# Editing a nanobody against CyaY

A tryptophan set in a beta strand is the landmark of this site on CyaY, an iron-sulfur cluster assembly protein from Myxococcota. The binder is a nanobody. Every structure here is computed, and each outcome reflects a prediction about the interface rather than a measured affinity.

Target: MERGRFAKLSSKALEHIDDWLGDLEHEDLDVDLAGDVLTLSFSDGGRFIINAHSAAGQIWMAANKDAWHFDYDEATDRWVASKNGDELMATVARTVGARLGQTITP

Starting nanobody: QVQLQESGGGLVQAGGSLRLSCAASGTDEDFFGTGWYRQAPGKEREFVATIYLFGETDYADSVKGRFTISRDNAKNTVYLQMNSLKPEDTAVYYCAVSPFEDLNQYYWGQGTQVTVSS

Structure prediction before any mutation:
């Protein structure tokens, strides 16, 4: 993928996640988007990171004991981890929800 | 290239303690996980403990409650505190890192011998 298109698509995705999780206004979750790095900080001291890696053309995520490299799927307008088929928004919802002890939806 | 330096191994009596250190150098890469593995003579290398990027930990059942993994980010060093050592803990202990850049790749240290005498 061209770098300019990657920057546009990845920035849109990270901004969407920032808005979505920020709108929860959950007392146990702080969301901070700085450049192409999105950091989720939990009141128990845990952190998740989601960042755009322009050199790889991927969005990378680390949460708890897991990590993902997501590729953009043009056909579905989704970010999908090639190794296991996990989709970015669903993965964020699942991992954040599990950490907070509640169900959240994209 | 990543370089891992283990230290702290040695000979200790059963019931004793040792602290292993793994210092990483030669890289600007973030590590997704840093862990300890061990291999006794004639056995397969087995998992001992891992500490992940933001402090989550995982332990083999055989060492839970006796071993503690920790990290000093300022020194780029991971520690394995081994308490209540048993003869069964005798092995070469290897430090291993998994870089965030390549989740399928592990880099290994040379190993440090731990011998627990009865």
């Amino acid at each position: 993928m061209e770098r300019g298109r990657f920057a546009k698509l990845s920035s849109k995705a990270l901004e969407h996640i920032d808005d979505w999780l920020g709108d929860l206004e959950h007392e146990d979750l702080d969301v901070d988007l700085a450049g192409d790095v999105l950091t989720l900080s939990f009141s128990d001291g845990g952190r998740f990171i989601i960042n755009a890696h322009s050199a790889a053309g991927q969005i990378w995520m680390a949460a708890n004991k897991d990590a993902w490299h997501f590729d953009y799927d043009e056909a579905t307008d989704r970010w999908v981890a090639s190794k296991n088929g996990d989709e970015l928004m669903a993965t964020v919802a699942r991992t954040v929800g599990a950490r907070l002890g509640q169900t959240i939806t994209p | 290239q990543v370089q891992l330096q283990e230290s702290g191994g040695g000979l200790v009596q059963a019931g004793g303690s040792l602290r292993l250190s793994c210092a990483a150098s030669g890289t600007d890469e973030d590590f997704f996980g840093t862990g300890w593995y061990r291999q006794a003579p004639g056995k397969e290398r087995e998992f001992v403990a891992t500490i992940y990027l933001f402090g989550e930990t995982d332990y083999a059942d055989s060492v839970k409650g006796r071993f503690t993994i920790s990290r000093d980010n300022a020194k780029n060093t991971v520690y394995l505190q081994m308490n209540s050592l048993k003869p069964e803990d005798t092995a070469v202990y290897y430090c291993a890192v998994s870089p965030f850049e390549d989740l399928n790749q592990y880099y290994w240290g040379q190993g440090t011998q731990v011998t627990v005498s009865s």

Numbering runs sequentially along each chain, not by an antibody scheme. Initially, the nanobody's CDR3 loop covers the target's Trp60, CDR1 lies against Ala62 and Lys65 through Ala67, and CDR2 reaches from Arg47 to Lys65. Each variant edits the nanobody and is compared with the baseline, the best design so far.

Variant 1. Changing phenylalanine 54 to serine in CDR2 is predicted to strengthen binding. The ring rested on the target's Arg47 and Ile49, whereas serine hydrogen-bonds to the Asn64 backbone and, through its own backbone, to Arg99. The pose shifts: the nanobody's Asp30 and Leu53 bond with the target's Arg47, while Glu56 loses its salt bridge to Arg99. The smaller residue may allow a closer fit. This becomes the baseline.

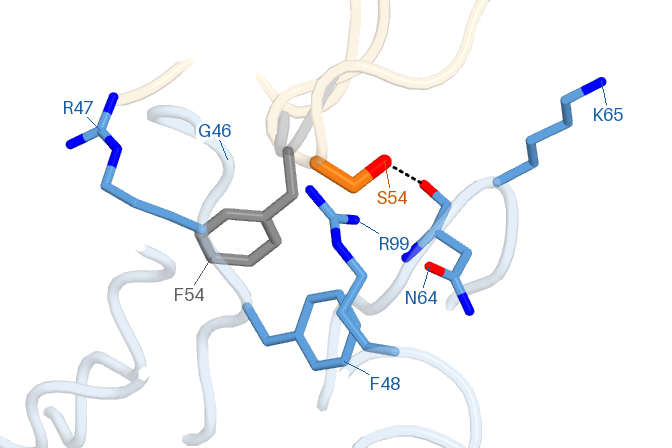
Phenylalanine 54 to serine near target Arg47, Asn64 and Arg99, with the old binder laid onto the new pose (old side chain gray, new orange, target residues blue). Here and below, any dashes link polar atoms that lie close in one sampled model; the text goes by what most predictions agree on, which may be fewer bonds.

Variant 2. Phenylalanine 32 to threonine in CDR1, with threonine 57 to serine in CDR2, is predicted to weaken binding. Phe32 covered the target's Ala62, Lys65, Asp66 and Ala67, but threonine only grazes the alanines. Position 57 also loses its backbone hydrogen bond to Lys65. Either loss could be responsible, and both edits are dropped.

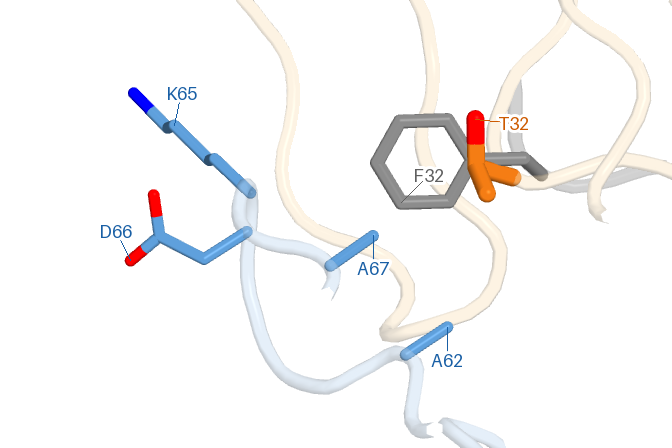
Phenylalanine 32 to threonine beside target Ala62, Lys65, Asp66 and Ala67.

Variant 3. Three CDR2 edits, tyrosine 52 to histidine, leucine 53 to histidine and aspartate 58 to tyrosine, are predicted to weaken binding greatly. Tyr52 and Asp58 both met the target's Lys65, the aspartate through a salt bridge, while Leu53 touched Arg47 and Ile49. No reliable complex emerges to show which change matters, and the baseline stands.

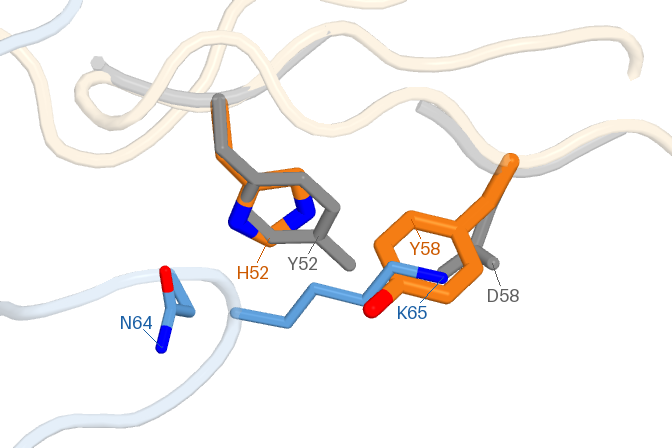
Tyrosine 52 to histidine and aspartate 58 to tyrosine, laid onto the earlier pose near target Asn64 and Lys65.

Variant 4. Much weaker binding is predicted for tyrosine 52 to tryptophan with serine 54 to glycine. These edits enlarge the ring beside the target's Lys65 and remove the hydroxyl that bonded to Asn64. The nanobody's placement becomes uncertain, so their effects cannot be separated. Neither is kept.

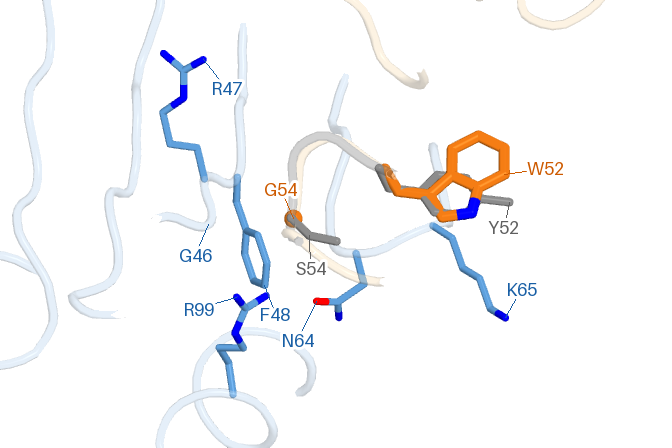
Serine 54 to glycine and tyrosine 52 to tryptophan near target Arg47, Asn64, Lys65 and Arg99.

Variant 5. Serine 54 to aspartate is predicted to weaken binding sharply, and is discarded. An acid might seem suited to the target's nearby Arg47 and Arg99, yet no dependable pose results. One possible reason is that a carboxylate cannot donate serine's hydrogen bond to the Asn64 backbone and is costly to bury.

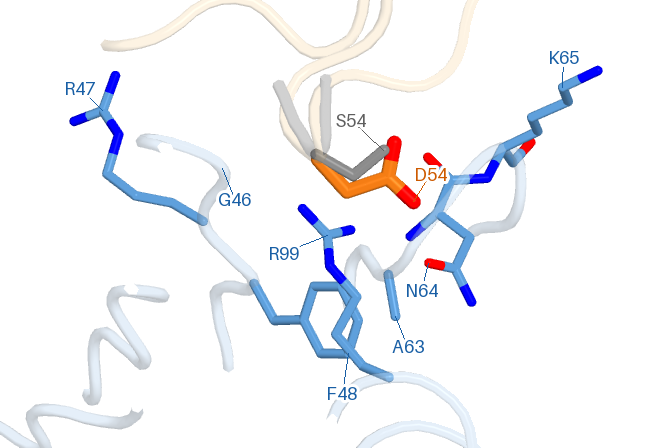
Serine 54 to aspartate, laid onto the earlier pose among target Arg47, Asn64 and Arg99.

Variant 6. Together, serine 54 to glycine, glutamate 56 to aspartate and aspartate 58 to glutamate leave predicted binding about the same. Gly54 gives up the bond to the target's Asn64 but pairs backbones with Arg47. Asp56 gains a salt bridge to Arg99, while Glu58 lacks the one to Lys65. Gains and losses may cancel, and the baseline remains. Glycine's acceptance here casts suspicion on the tryptophan in variant 4.

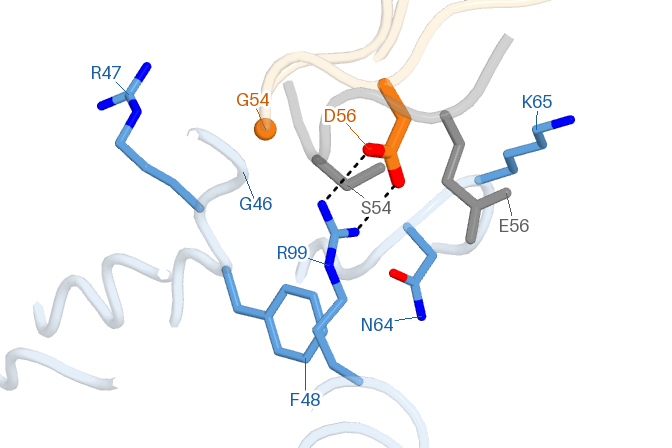
Serine 54 to glycine and glutamate 56 to aspartate near target Arg47, Asn64, Lys65 and Arg99.

Variant 7. Tyrosine 106 to lysine in CDR3 makes little difference to predicted binding. Neither side chain holds a lasting contact with the target, which fits the result. The edit is not adopted.

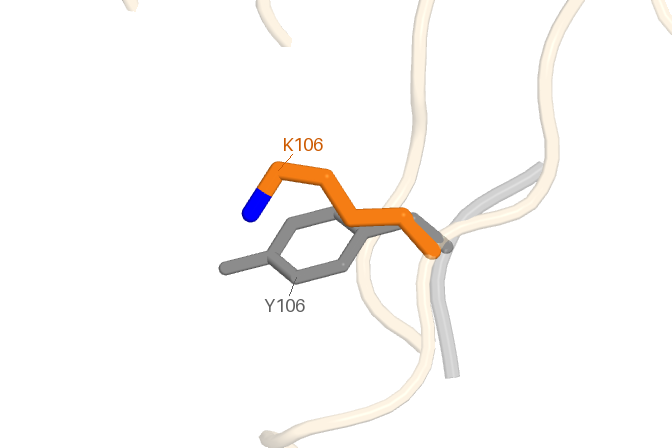
Tyrosine 106 to lysine, with no target residue close enough to draw.

Variant 8. Combining aspartate 58 to glutamate with leucine 103 to lysine is predicted to weaken binding. Glu58 preserves the salt bridge to the target's Lys65, while Lys103 in CDR3 loses leucine's faint contact with Ala67 and His69. Such small differences do not clearly explain the decline. Both edits are set aside.

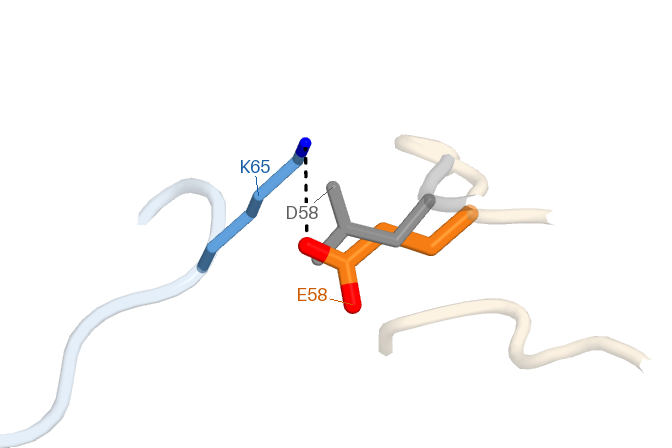
Aspartate 58 to glutamate beside target Lys65.

Variant 9. Aspartate 30 to phenylalanine, phenylalanine 100 to leucine and leucine 103 to threonine are jointly predicted to strengthen binding. In CDR1, position 30 trades its salt bridge with the target's Arg47 for nonpolar contact with Val37, still touching Ile49. Leu100 stays on Trp60, Met61 and Ala62, leaves Ile49 and Asn51, and gains Ala67 and a backbone hydrogen bond to His69. Thr103 merely brushes Ala67. Better coverage of the hydrophobic strand surface may explain the gain, though no edit is isolated. All three enter the baseline.

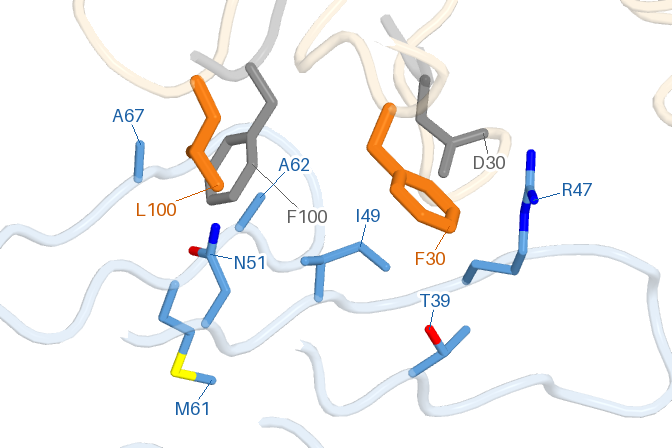
Phenylalanine 100 to leucine and aspartate 30 to phenylalanine near target Arg47, Ile49, Asn51, Met61 and Ala62.

Variant 10. Tyrosine 52 to lysine, paired with leucine 53 to isoleucine, is predicted to weaken binding severely. The first edit puts a positive charge where a ring met the target's Lys65, and the second reshapes the side chain against Arg47 and Ile49. Repulsion is plausible, but there is no trustworthy pose to confirm it. The baseline is unchanged.

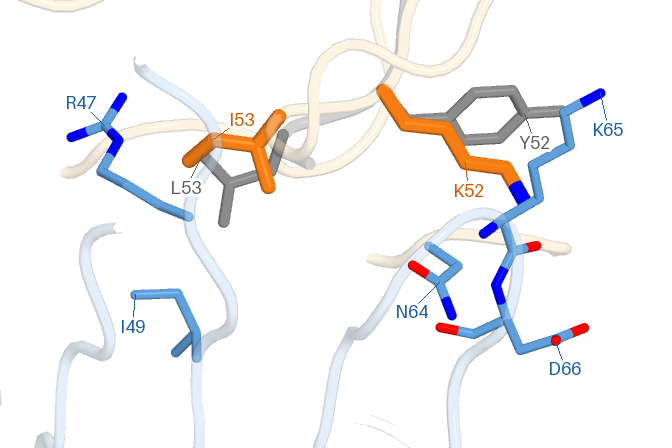
Leucine 53 to isoleucine and tyrosine 52 to lysine, laid onto the earlier pose near target Arg47, Ile49 and Lys65.

Variant 11. A large loss of binding is predicted for leucine 100 to threonine. Threonine still touches the target's Trp60 but loses Met61, Ala62, Ala67 and the bond to His69, and the nanobody's Glu101 slips off Trp60. A short polar side chain seems unable to fill this hydrophobic patch, so leucine stays.

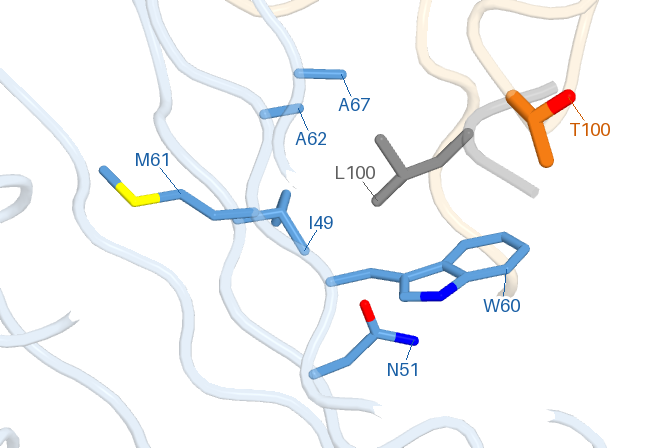
Leucine 100 to threonine near target Trp60, Met61, Ala62 and Ala67.

Variant 12. On its own, tyrosine 52 to leucine is predicted to weaken binding greatly. The ring against the target's Lys65 is gone, and the complex cannot be modelled with confidence. Hydrophobicity alone appears insufficient; given the histidine, tryptophan and lysine variants, tyrosine's particular shape or hydroxyl may matter. Tyrosine is retained.

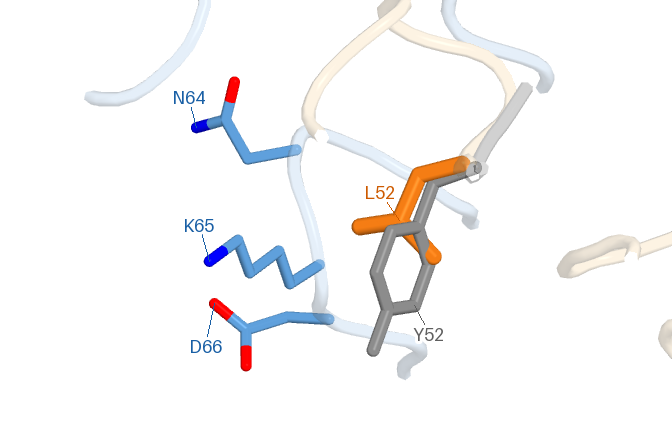
Tyrosine 52 to leucine, laid onto the earlier pose beside target Asn64, Lys65 and Asp66.

Variant 13. With phenylalanine 30 to threonine, serine 54 to alanine and threonine 103 to tyrosine, predicted binding is far weaker. Thr30 leaves the target's Val37 and Ile49, and Ala54 loses serine's hydrogen bonds to Arg47, Asn64 and Arg99. Tyr103 adds bonds to Lys83 and the Ala67 backbone, apparently without compensating. None is carried forward.

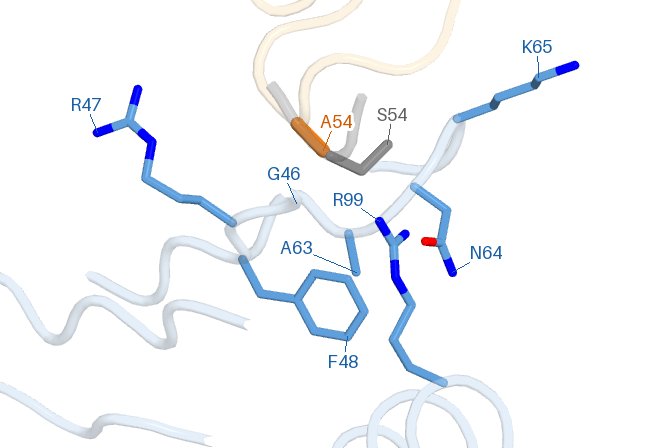
Serine 54 to alanine among target Arg47, Asn64 and Arg99.

Variant 14. Glutamate 56 to aspartate, together with tyrosine 106 to lysine, is predicted to strengthen binding. Glu56 lay against the target's Asn64 and Lys65; the shorter acid keeps Lys65 and forms a salt bridge with Arg99. Lys106 remains away from the target and was neutral in variant 7, so the aspartate is the likelier cause. Both join the baseline.

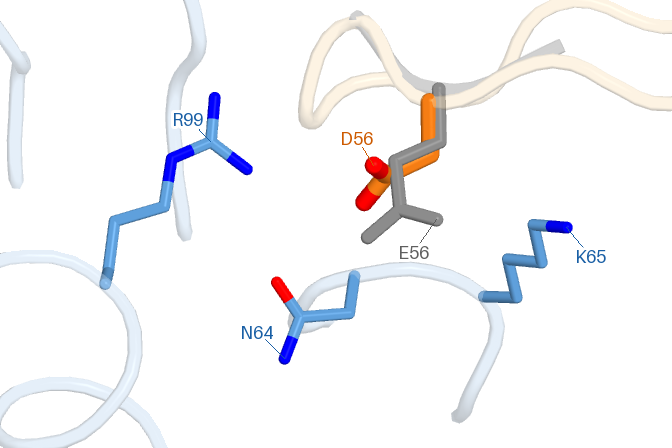
Glutamate 56 to aspartate near target Asn64, Lys65 and Arg99.

Variant 15. Predicted binding hardly changes with leucine 53 to isoleucine. Both residues rest against the target's Arg47 and Ile49 and make the same backbone bond to Arg47. This tolerance points to Lys52 as the problem in variant 10. The baseline keeps leucine.

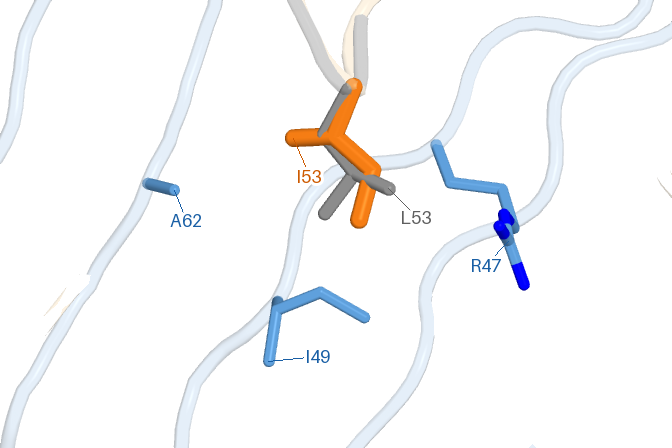
Leucine 53 to isoleucine near target Arg47, Ile49 and Ala62.

Variant 16. Phenylalanine 31 to leucine in CDR1 is predicted to strengthen binding. Neither residue steadily touches the target, so the effect is probably indirect, perhaps through loop shape. The nanobody's Glu29 gains a hydrogen bond to the target's His53 and Phe30 reaches Asn51, although the nanobody's Leu53 releases Arg47. The edit is kept.

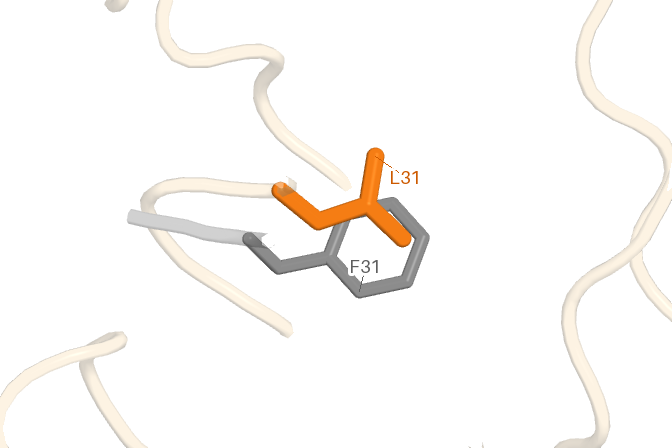
Phenylalanine 31 to leucine, with no target residue near enough to draw.

Variant 16 is the best design overall, combining the edits from variants 1, 9, 14 and 16. Its interface is modelled with confidence, and it is predicted to bind far more strongly than the starting nanobody.

Final nanobody: QVQLQESGGGLVQAGGSLRLSCAASGTDEFLFGTGWYRQAPGKEREFVATIYLSGDTDYADSVKGRFTISRDNAKNTVYLQMNSLKPEDTAVYYCAVSPLEDTNQKYWGQGTQVTVSS

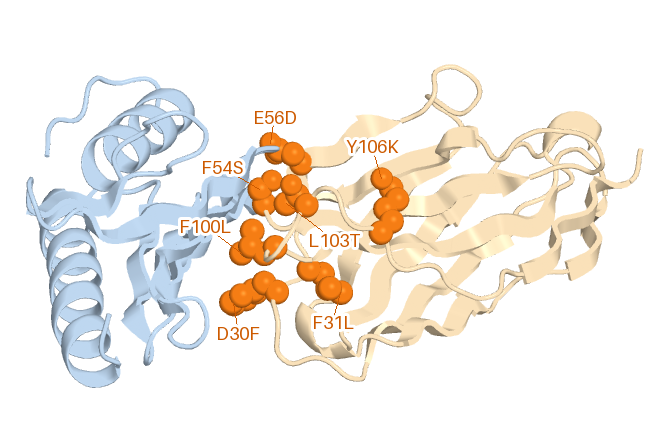
The final complex, with the target pale blue, the binder pale orange and side chains that differ from the start as orange spheres.

The predictions favor hydrophobic cover for this target's strands: leucine at nanobody position 100 against Trp60, phenylalanine at 30 over Val37 and Ile49, and leucine or isoleucine at 53 beside Ile49. Around the target's Lys65, they favor tyrosine at 52, phenylalanine at 32 and aspartate at 58. Serine at 54 suits the backbone around the target's Arg47 and Asn64, aspartate at 56 pairs with Arg99, and leucine at 31 seems to help indirectly. The clearest things to avoid are replacing Tyr52, putting aspartate or phenylalanine at 54, and shortening Leu100 to threonine. Threonine at 30 or 32 also looks unfavorable, though it is seen only alongside other edits.